The target is a GST C-terminal domain-containing protein from Gammaproteobacteria.

Target sequence: MVDGELVVTESAAIINYLASKVADRQLKPVDGTPLRAKYDEMCFFLLCELEQPLWTAAKHKFALAEEYRVPEILTKTVAHEFHRAQTALLLLLEKRQFAVGDSFTMADIILTHTINWAQKFEFDVEEKLLKYRDRTIERPAYARAQQKIAASS

Starting nanobody, numbered sequentially along the chain: QVQLVESGGGLVQAGGSLRLSCAASGSISSIYNTGWYRQAPGKQRELVAVITSKGAADYADSVEGRSTISSDNAKNTVYLQLSSLKPEDTAVYYCNALTPSSYNPYAYDAYWGQGTQVTVSS

Predicted starting complex, target first:
């Protein structure tokens, strides 16, 4: 991502930067608070644990040159890692309606998009996560954030 | 593939109203949400309103209270009702539709219409 002289390359950093620029909705907690620590924890979990099996799947399905693909990992390592990440996520979510705290944040956008990606790749997704996704995609705040992200590309 | 066609633009006097239409065709079942944007000459394109597939809506501050976005799923059409129009609302209005990407959690396939001109005279 480029914004004037600013260049940002990590997808999570780009999303947090864009969240700060969308001033009409507060999409991340205030720095230095306990809620911000939980937000950062969830965002790192989503990107490092939940998303990574999907990235690995994309690499071995089509993104790598064919000589580097190992398609048998899709039903073994990748499927196992994604299942394990979902189990850990359900523990982190407990019974909350949002990914973090009691309000909609950028963590909900990351999580919802990752669930949609997993379903598109035909991974088994836990029913509780599908219900969470269905609730979230109907929130106007989600739709607004998606539009602003798509328009920045 | 999704195709979008805007209509309903035109010349209107300040204080007047217009209803813009965005008709969708093609692979429309995959659309997550539809947005209306506008672009005045020499300005950046700005989001005006967005609607989810089940009809929940949000608005830019600049048009909140003066616009209503709605959908008619039987006609695969999203409407933007603009009221209390001002000369500064003069712009080309575009609709878009977002569908999920299979490759990148932060990427969407965005489909845009050709745009419809709204001109507000004083």
């Amino acid at each position: 991502m480029v914004d004037g002289e600013l260049v940002v390359t990590e997808s999570a950093a780009i999303i947090n930067y864009l969240a700060s620029k969308v001033a009409d909705r507060q999409l991340k907690p205030v720095d230095g608070t306990p809620l911000r620590a939980k937000y950062d924890e969830m965002c790192f979990f989503l990107l490092c644990e939940l998303e990574q099996p999907l990235w690995t799947a994309a690499k071995h399905k089509f993104a790598l040159a064919e000589e580097y693909r190992v398609p048998e990992i899709l039903t073994k390592t990748v499927a196992h890692e994604f299942h394990r990440a979902q189990t850990a996520l359900l523990l982190l979510l407990e019974k909350r309606q949002f990914a973090v705290g009691d309000s909609f944040t950028m963590a909900d956008i990351i999580l919802t998009h990752t669930i949609n990606w997993a379903q598109k790749f035909e991974f088994d997704v836990e029913e509780k996560l599908l219900k969470y996704r269905d609730r979230t995609i109907e929130r106007p705040a989600y739709a607004r954030a998606q539009q602003k992200i798509a328009a920045s590309s | 593939q999704v195709q979008l066609v805007e209509s309903g633009g035109g010349l209107v006097q300040a204080g007047g109203s217009l209803r813009l239409s965005c008709a969708a065709s093609g692979s429309i079942s995959s659309i997550y949400n539809t947005g209306w944007y506008r672009q005045a000459p020499g300005k950046q394109r700005e989001l005006v309103a967005v609607i989810t597939s089940k009809g929940a809506a949000d608005y830019a501050d600049s048009v909140e209270g003066r616009s209503t976005i709605s959908s008619d799923n039987a006609k695969n059409t999203v409407y933007l009702q603009l009221s209390s129009l001002k000369p500064e609302d003069t712009a080309v209005y575009y609709c878009n539709a977002l569908t999920p990407s299979s490759y990148n959690p932060y990427a969407y396939d965005a489909y845009w219409g050709q745009g419809t001109q709204v001109t507000v005279s004083s």

All structures here are modeled, and every statement about binding is a prediction drawn from them rather than a measurement.

What happens in the first round, with S to Q at position 53 of the binder, where the CDR2 serine hydrogen-bonds to the target's E138?

Result: Predicted binding is unchanged, and the starting design remains the parent, the best so far. Q53 only grazes E138, so the serine's hydrogen bond seems dispensable.

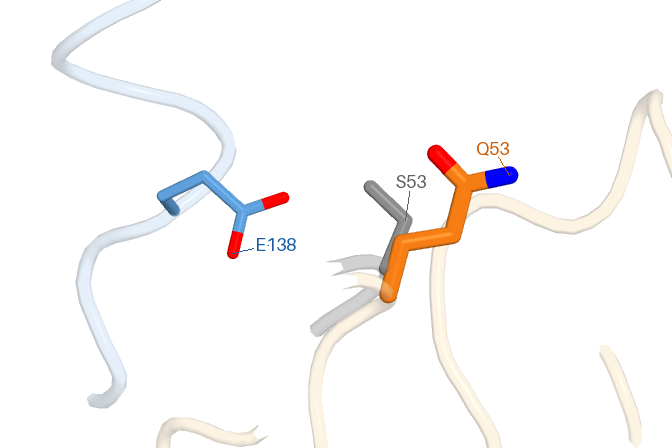
S to Q at position 53 near the target's E138, with the old side chain gray, the new one orange and target residues blue. In every panel, a dashed line is a polar contact in that particular model; some don't hold up in repeat predictions, and the text doesn't count them.

What about Y to F at position 103, a CDR3 residue resting against the target's F62?

Result: The variant scores level with the parent and is not kept. F103 makes the same contact, which suggests that the hydroxyl adds little.

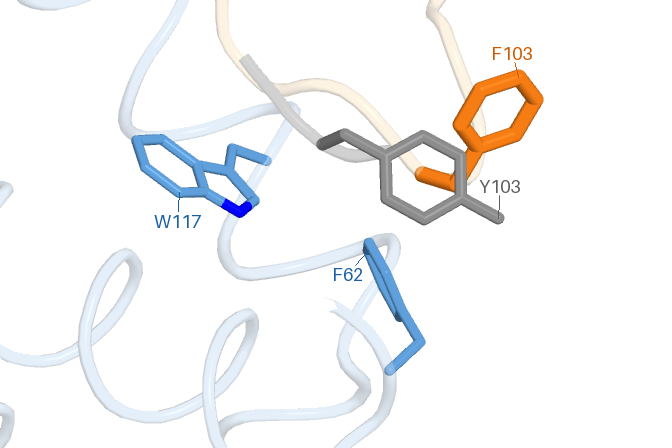
Y to F at position 103, with the target's F62 and W117.

How does the binder fare with N to F at position 33, V to E at 50, G to N at 55 and S to F at 102? On the target, N33 hydrogen-bonds to Q146 and Q147, V50 lies against A143, R144 and Q147, G55 skims E138, and S102 meets W117 and K120.

Result: Computed binding goes down sharply, and the set is dropped. The model cannot place the variant reliably. Lost hydrogen bonds at 33 or a partly buried charge at 50 could be responsible, but neither is tested alone.

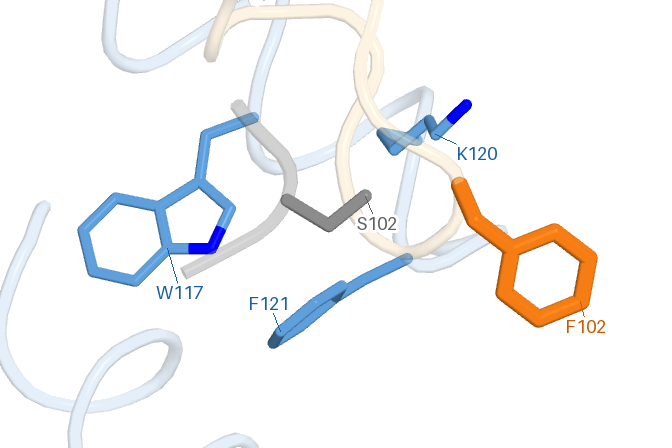
S to F at position 102, laid onto the parent's pose beside the target's W117, K120 and F121.

Suppose the round combines V to D at position 50, G to M at 55, S to W at 102 and N to S at 104, whose backbone hydrogen-bonds to the target's H113?

Result: This variant scores far below the parent, which stays. No dependable pose emerges. As in the previous round, an acid replaces the valine on the target's helix, but positions 55 and 102 also grow both times, so the cause is unresolved.

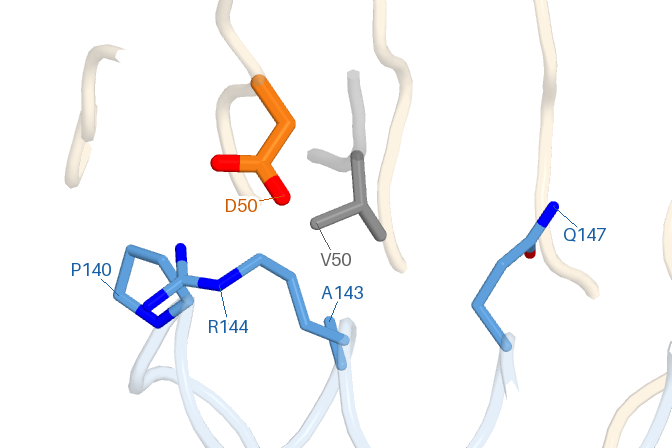
V to D at position 50, with the target's P140, A143, R144 and Q147.

What comes of S to A at position 53, G to I at 55, D to N at 58 and S to W at 102? The new site here is CDR2's D58, which forms salt bridges with the target's R25 and R144 and touches P140.

Result: Predicted binding is reduced, the pose is uncertain, and the parent stands. Removing the charge at 58 is a plausible cause, though the other substitutions may contribute.

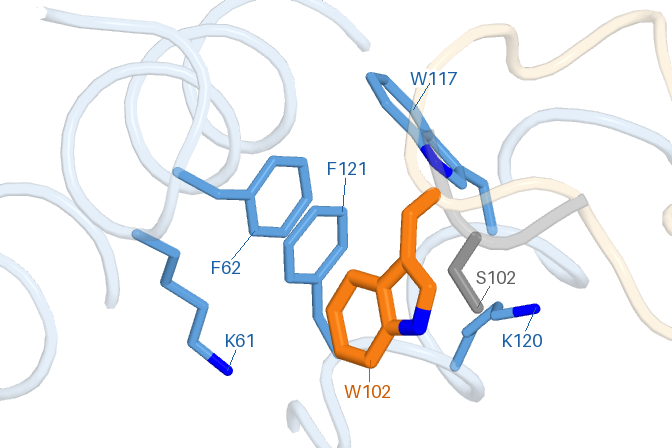
S to W at position 102, with the target's K61, F62, W117, K120 and F121.

And D to N at position 58 alone, at the same site by the target's R25 and R144?

Result: Computed binding goes down, with no reliable pose, so D58 stays. Asparagine has nearly the shape of aspartate but no charge, which implies that the attraction to the arginines matters.

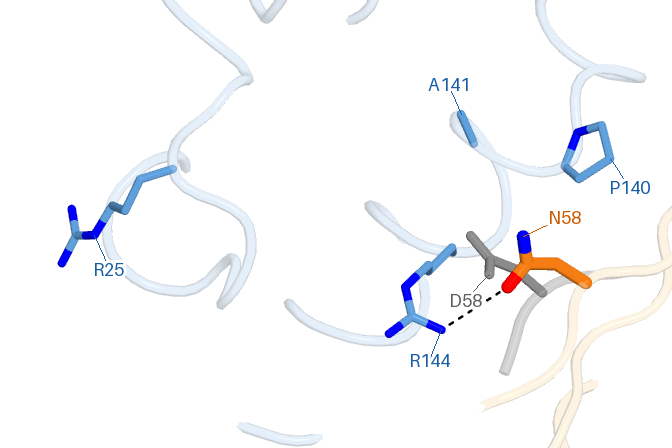
D to N at position 58, with the target's R25, P140, A141 and R144.

What does N to Q at position 33 do, given that this CDR1 asparagine packs against the target's A143 and hydrogen-bonds to Q146 and Q147?

Result: The variant scores below the parent and is set aside. Its placement is uncertain. Glutamine keeps the amide but adds a carbon, so it may overreach partners that asparagine meets comfortably.

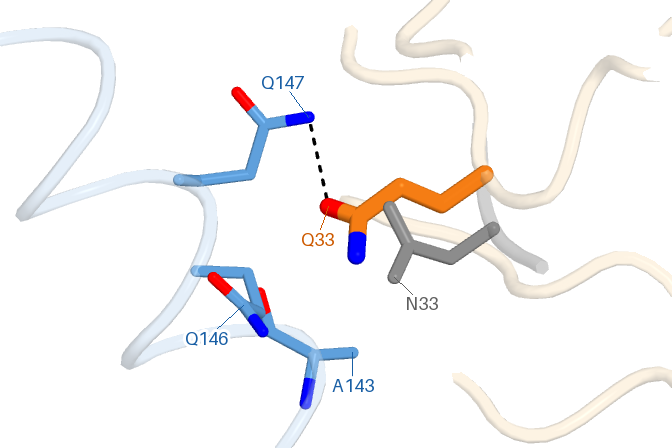
N to Q at position 33, with the target's A143, Q146 and Q147.

How about N to D at position 96, where the base of CDR3 hydrogen-bonds to the target's Q147?

Result: Predicted binding is greatly improved, and this design becomes the parent. D96 keeps the bond to Q147, and a carboxylate may accept it more strongly than an amide does.

Contacts also change elsewhere. The binder's Y32 now hydrogen-bonds to the backbone of the target's I137 and packs against I137 and Y142. N33 gives up its packing on A143 and its bond to Q146, and T52 no longer packs against E138. Some of the gain may come from this resettling.

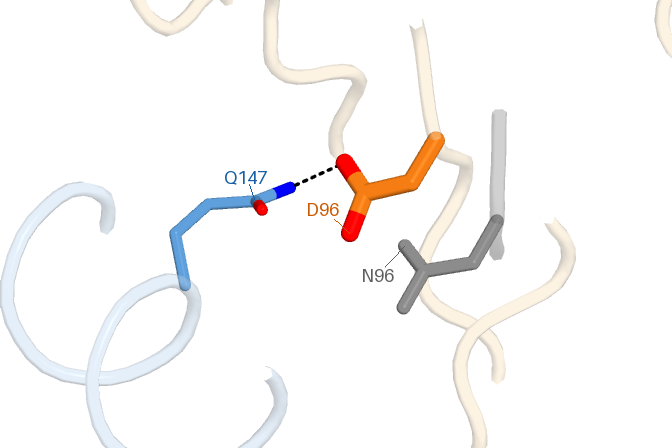
N to D at position 96, with the target's Q147.

What follows from L to G at position 98, a CDR3 leucine lying across the target's Q146, Q147 and A150?

Result: Computed binding goes down steeply, and L98 is retained. The model finds no convincing pose. Glycine probably leaves a gap over the helix and may also loosen the loop.

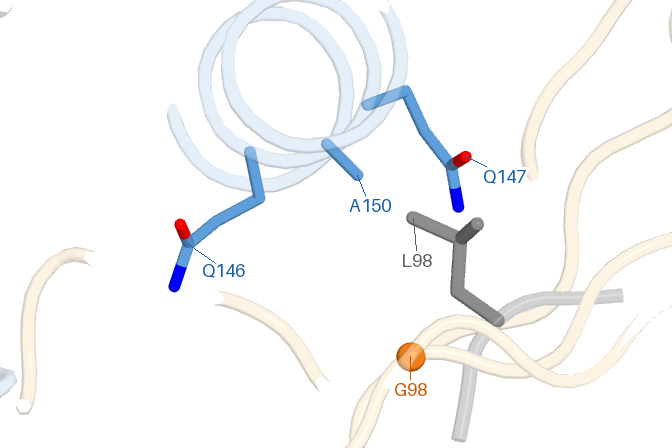
L to G at position 98, with the target's Q146, Q147 and A150.

What if G to A at position 35 and A to G at 57 join Y to L at both 106 and 108? G35 and A57 only brush the target's Q147 and P140, respectively. Y106 packs against the target's S11, E51, H113 and W117 and hydrogen-bonds to E51 and H113, while Y108 rests on Q146.

Result: The combination scores below the parent and is not adopted. A35 now packs against Q147, G57 remains marginal and L108 still meets Q146, but L106 keeps only packing on H113. Y32 also loses its hold on I137 and Y142, while N33 regains its earlier contacts. The smaller side chain at 106 is a likely contributor, though it is not isolated.

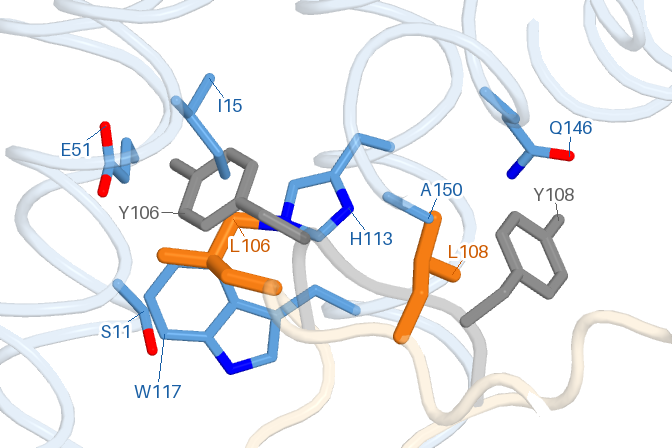
Y to L at positions 106 and 108, with the target's S11, I15, E51, H113, W117, Q146 and A150.

What is the effect of A to R at position 56, where the CDR2 alanine sits against the target's E138?

Result: Predicted binding is much reduced, no trustworthy pose remains, and A56 stays. Although arginine could in principle pair with E138, it may be too bulky here, or be repelled by the target's nearby arginines.

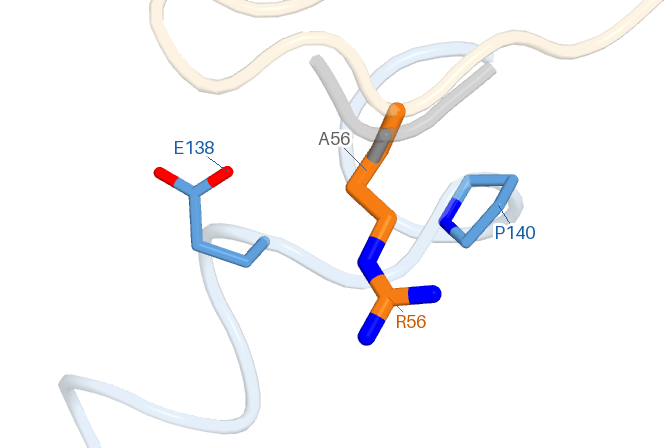
A to R at position 56, with the target's E138 and P140.

How do Y to N at position 32, N to T at 33, G to S at 35 and D to Q at 96 work together? Y32 touches the target's I137, Y142, A143 and Q146. N33 and D96 hydrogen-bond to Q147, which G35 lightly touches, and N33 also bonds to the backbone of A143.

Result: The variant scores far below the parent and is discarded. It cannot be placed with confidence. Losing the ring at 32 while altering the partners of Q147 probably disrupts this patch, but the effects cannot be separated.

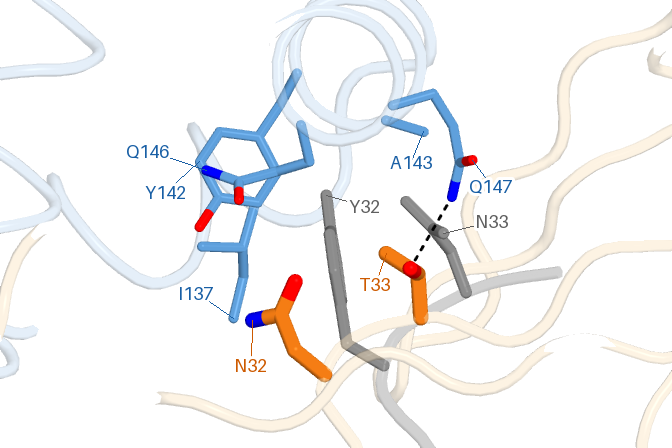
Y to N at position 32 and N to T at 33, with the target's I137, Y142, A143, Q146 and Q147.

What about L to E at position 98, the leucine that covers the target's Q146, Q147 and A150?

Result: Computed binding goes down by a wide margin, the pose is unresolved, and the parent is kept. Since both glycine and glutamate fare poorly, the site appears to need nonpolar bulk. An acid here might also repel the binder's own D96.

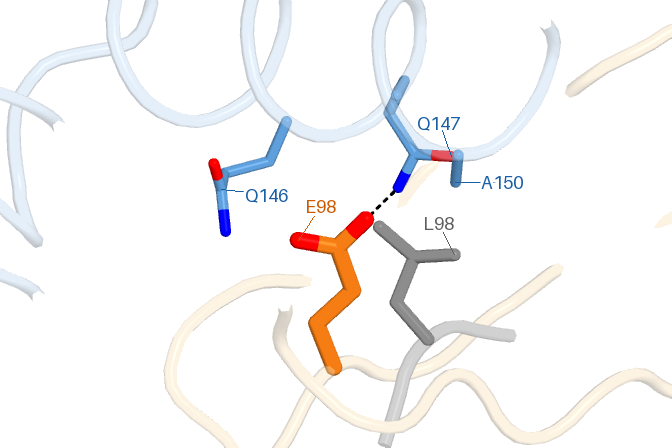
L to E at position 98, with the target's Q146, Q147 and A150.

What happens with S to P at position 102, a CDR3 serine that has no steady target contact in the current parent?

Result: Predicted binding is essentially unchanged, so the parent stays. P102 just reaches the target's K120. The loop seems to tolerate proline's rigid backbone without gaining from it.

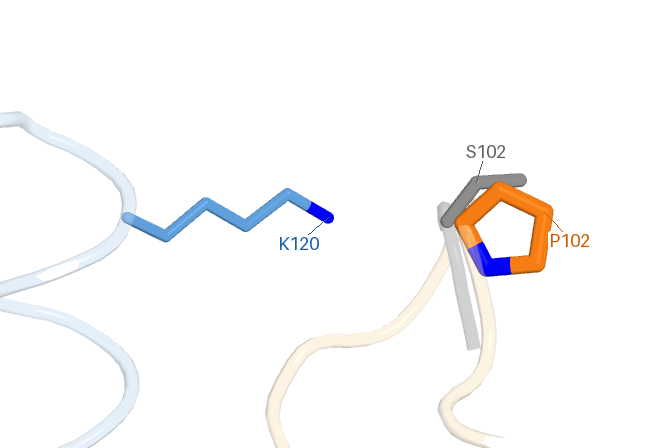
S to P at position 102, with the target's K120.

And T to Y at position 34, a CDR1 residue in only glancing contact with the target's Q147?

Result: The variant scores about the same as the parent and is not taken up. Y34 touches Q147 just as lightly, although the neighboring N33 now packs against it. The ring seems to add little to the interface.

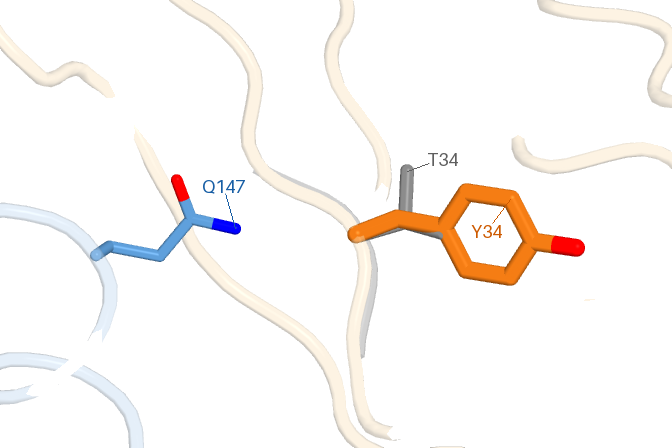
T to Y at position 34, with the target's Q147.

What if T to Y at position 34 and S to P at 102 are combined with A to G at 107 and Y to F at 108? In CDR3, A107 grazes the target's H113 and Y108 lies against Q146.

Result: Predicted binding is improved, and all four substitutions pass into the new parent. The pose shifts. F108 packs against the target's Q146, I149 and A150, and P102 against W117 and K120, while Y34 and G107 remain peripheral. The binder's Y32 trades its backbone bond to I137 for a hydrogen bond to N116, and Y37 gains packing on Q147.

Phenylalanine may suit the nonpolar I149 and A150, with glycine letting the loop adjust. The substitutions at 34 and 102 are each neutral alone, but those at 107 and 108 are never isolated, so the credit belongs to the set.

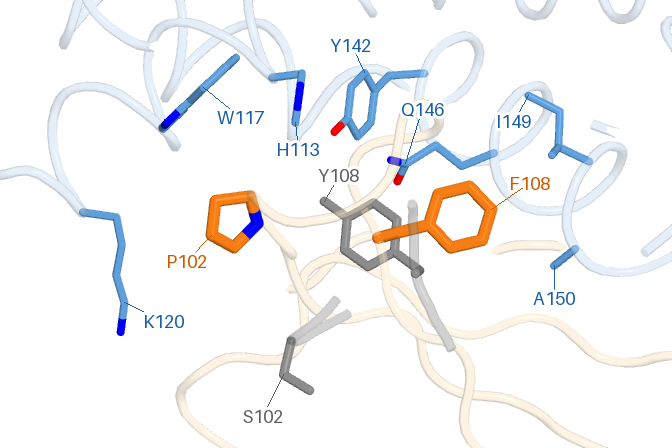
Y to F at position 108 and S to P at 102, with the target's H113, W117, K120, Y142, Q146, I149 and A150.

What does I to T at position 28 do, at a CDR1 site with no lasting contact with the target?

Result: Computed binding holds steady, and the substitution is not kept. T28 makes no lasting contact either, which probably explains the indifference.

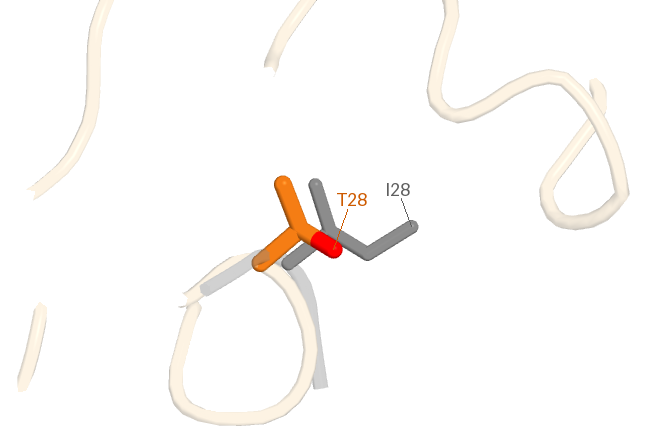
I to T at position 28, with no target residue close enough to be drawn.

The best design overall comes from round 16 and carries Y34, D96, P102, G107 and F108. It scores far above the starting nanobody, and its modeled interface is moderately confident.

Final sequence: QVQLVESGGGLVQAGGSLRLSCAASGSISSIYNYGWYRQAPGKQRELVAVITSKGAADYADSVEGRSTISSDNAKNTVYLQLSSLKPEDTAVYYCDALTPSPYNPYGFDAYWGQGTQVTVSS

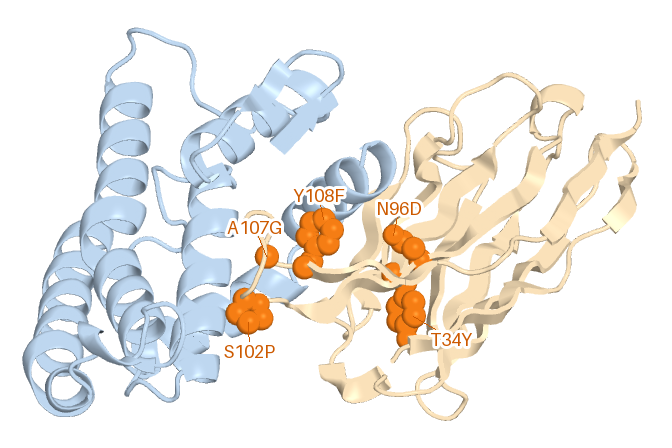
The final complex, with the target pale blue, the binder pale orange and the side chains that differ from the start as orange spheres.

What does this target want from a binder? The predictions favor a close fit along its helix from P140 to A151, centered on Q147. The binder's N33, Y37 and D96 hydrogen-bond to that glutamine, while V50 and L98 supply nonpolar packing. The best-supported choices are a short amide at 33, aspartate at 96, leucine at 98, a small residue at 56, and an acid at 58 facing the target's R25 and R144.

Aromatic rings complete the modeled interface, with support only from contacts and combined substitutions. The binder's Y32 lies on the target's I137 and Y142, F108 on I149 and A150, and Y106, in the final pose, on I14, L18 and I149. Positions 28, 34, 53 and 103 tolerate the single substitutions tried, as does 102 with proline.

The predictions argue against neutralizing 58, lengthening 33, placing arginine at 56, and putting glycine or an acid at 98. Acids at 50 and larger side chains at 55 are also suspect, though they are only tested alongside other changes.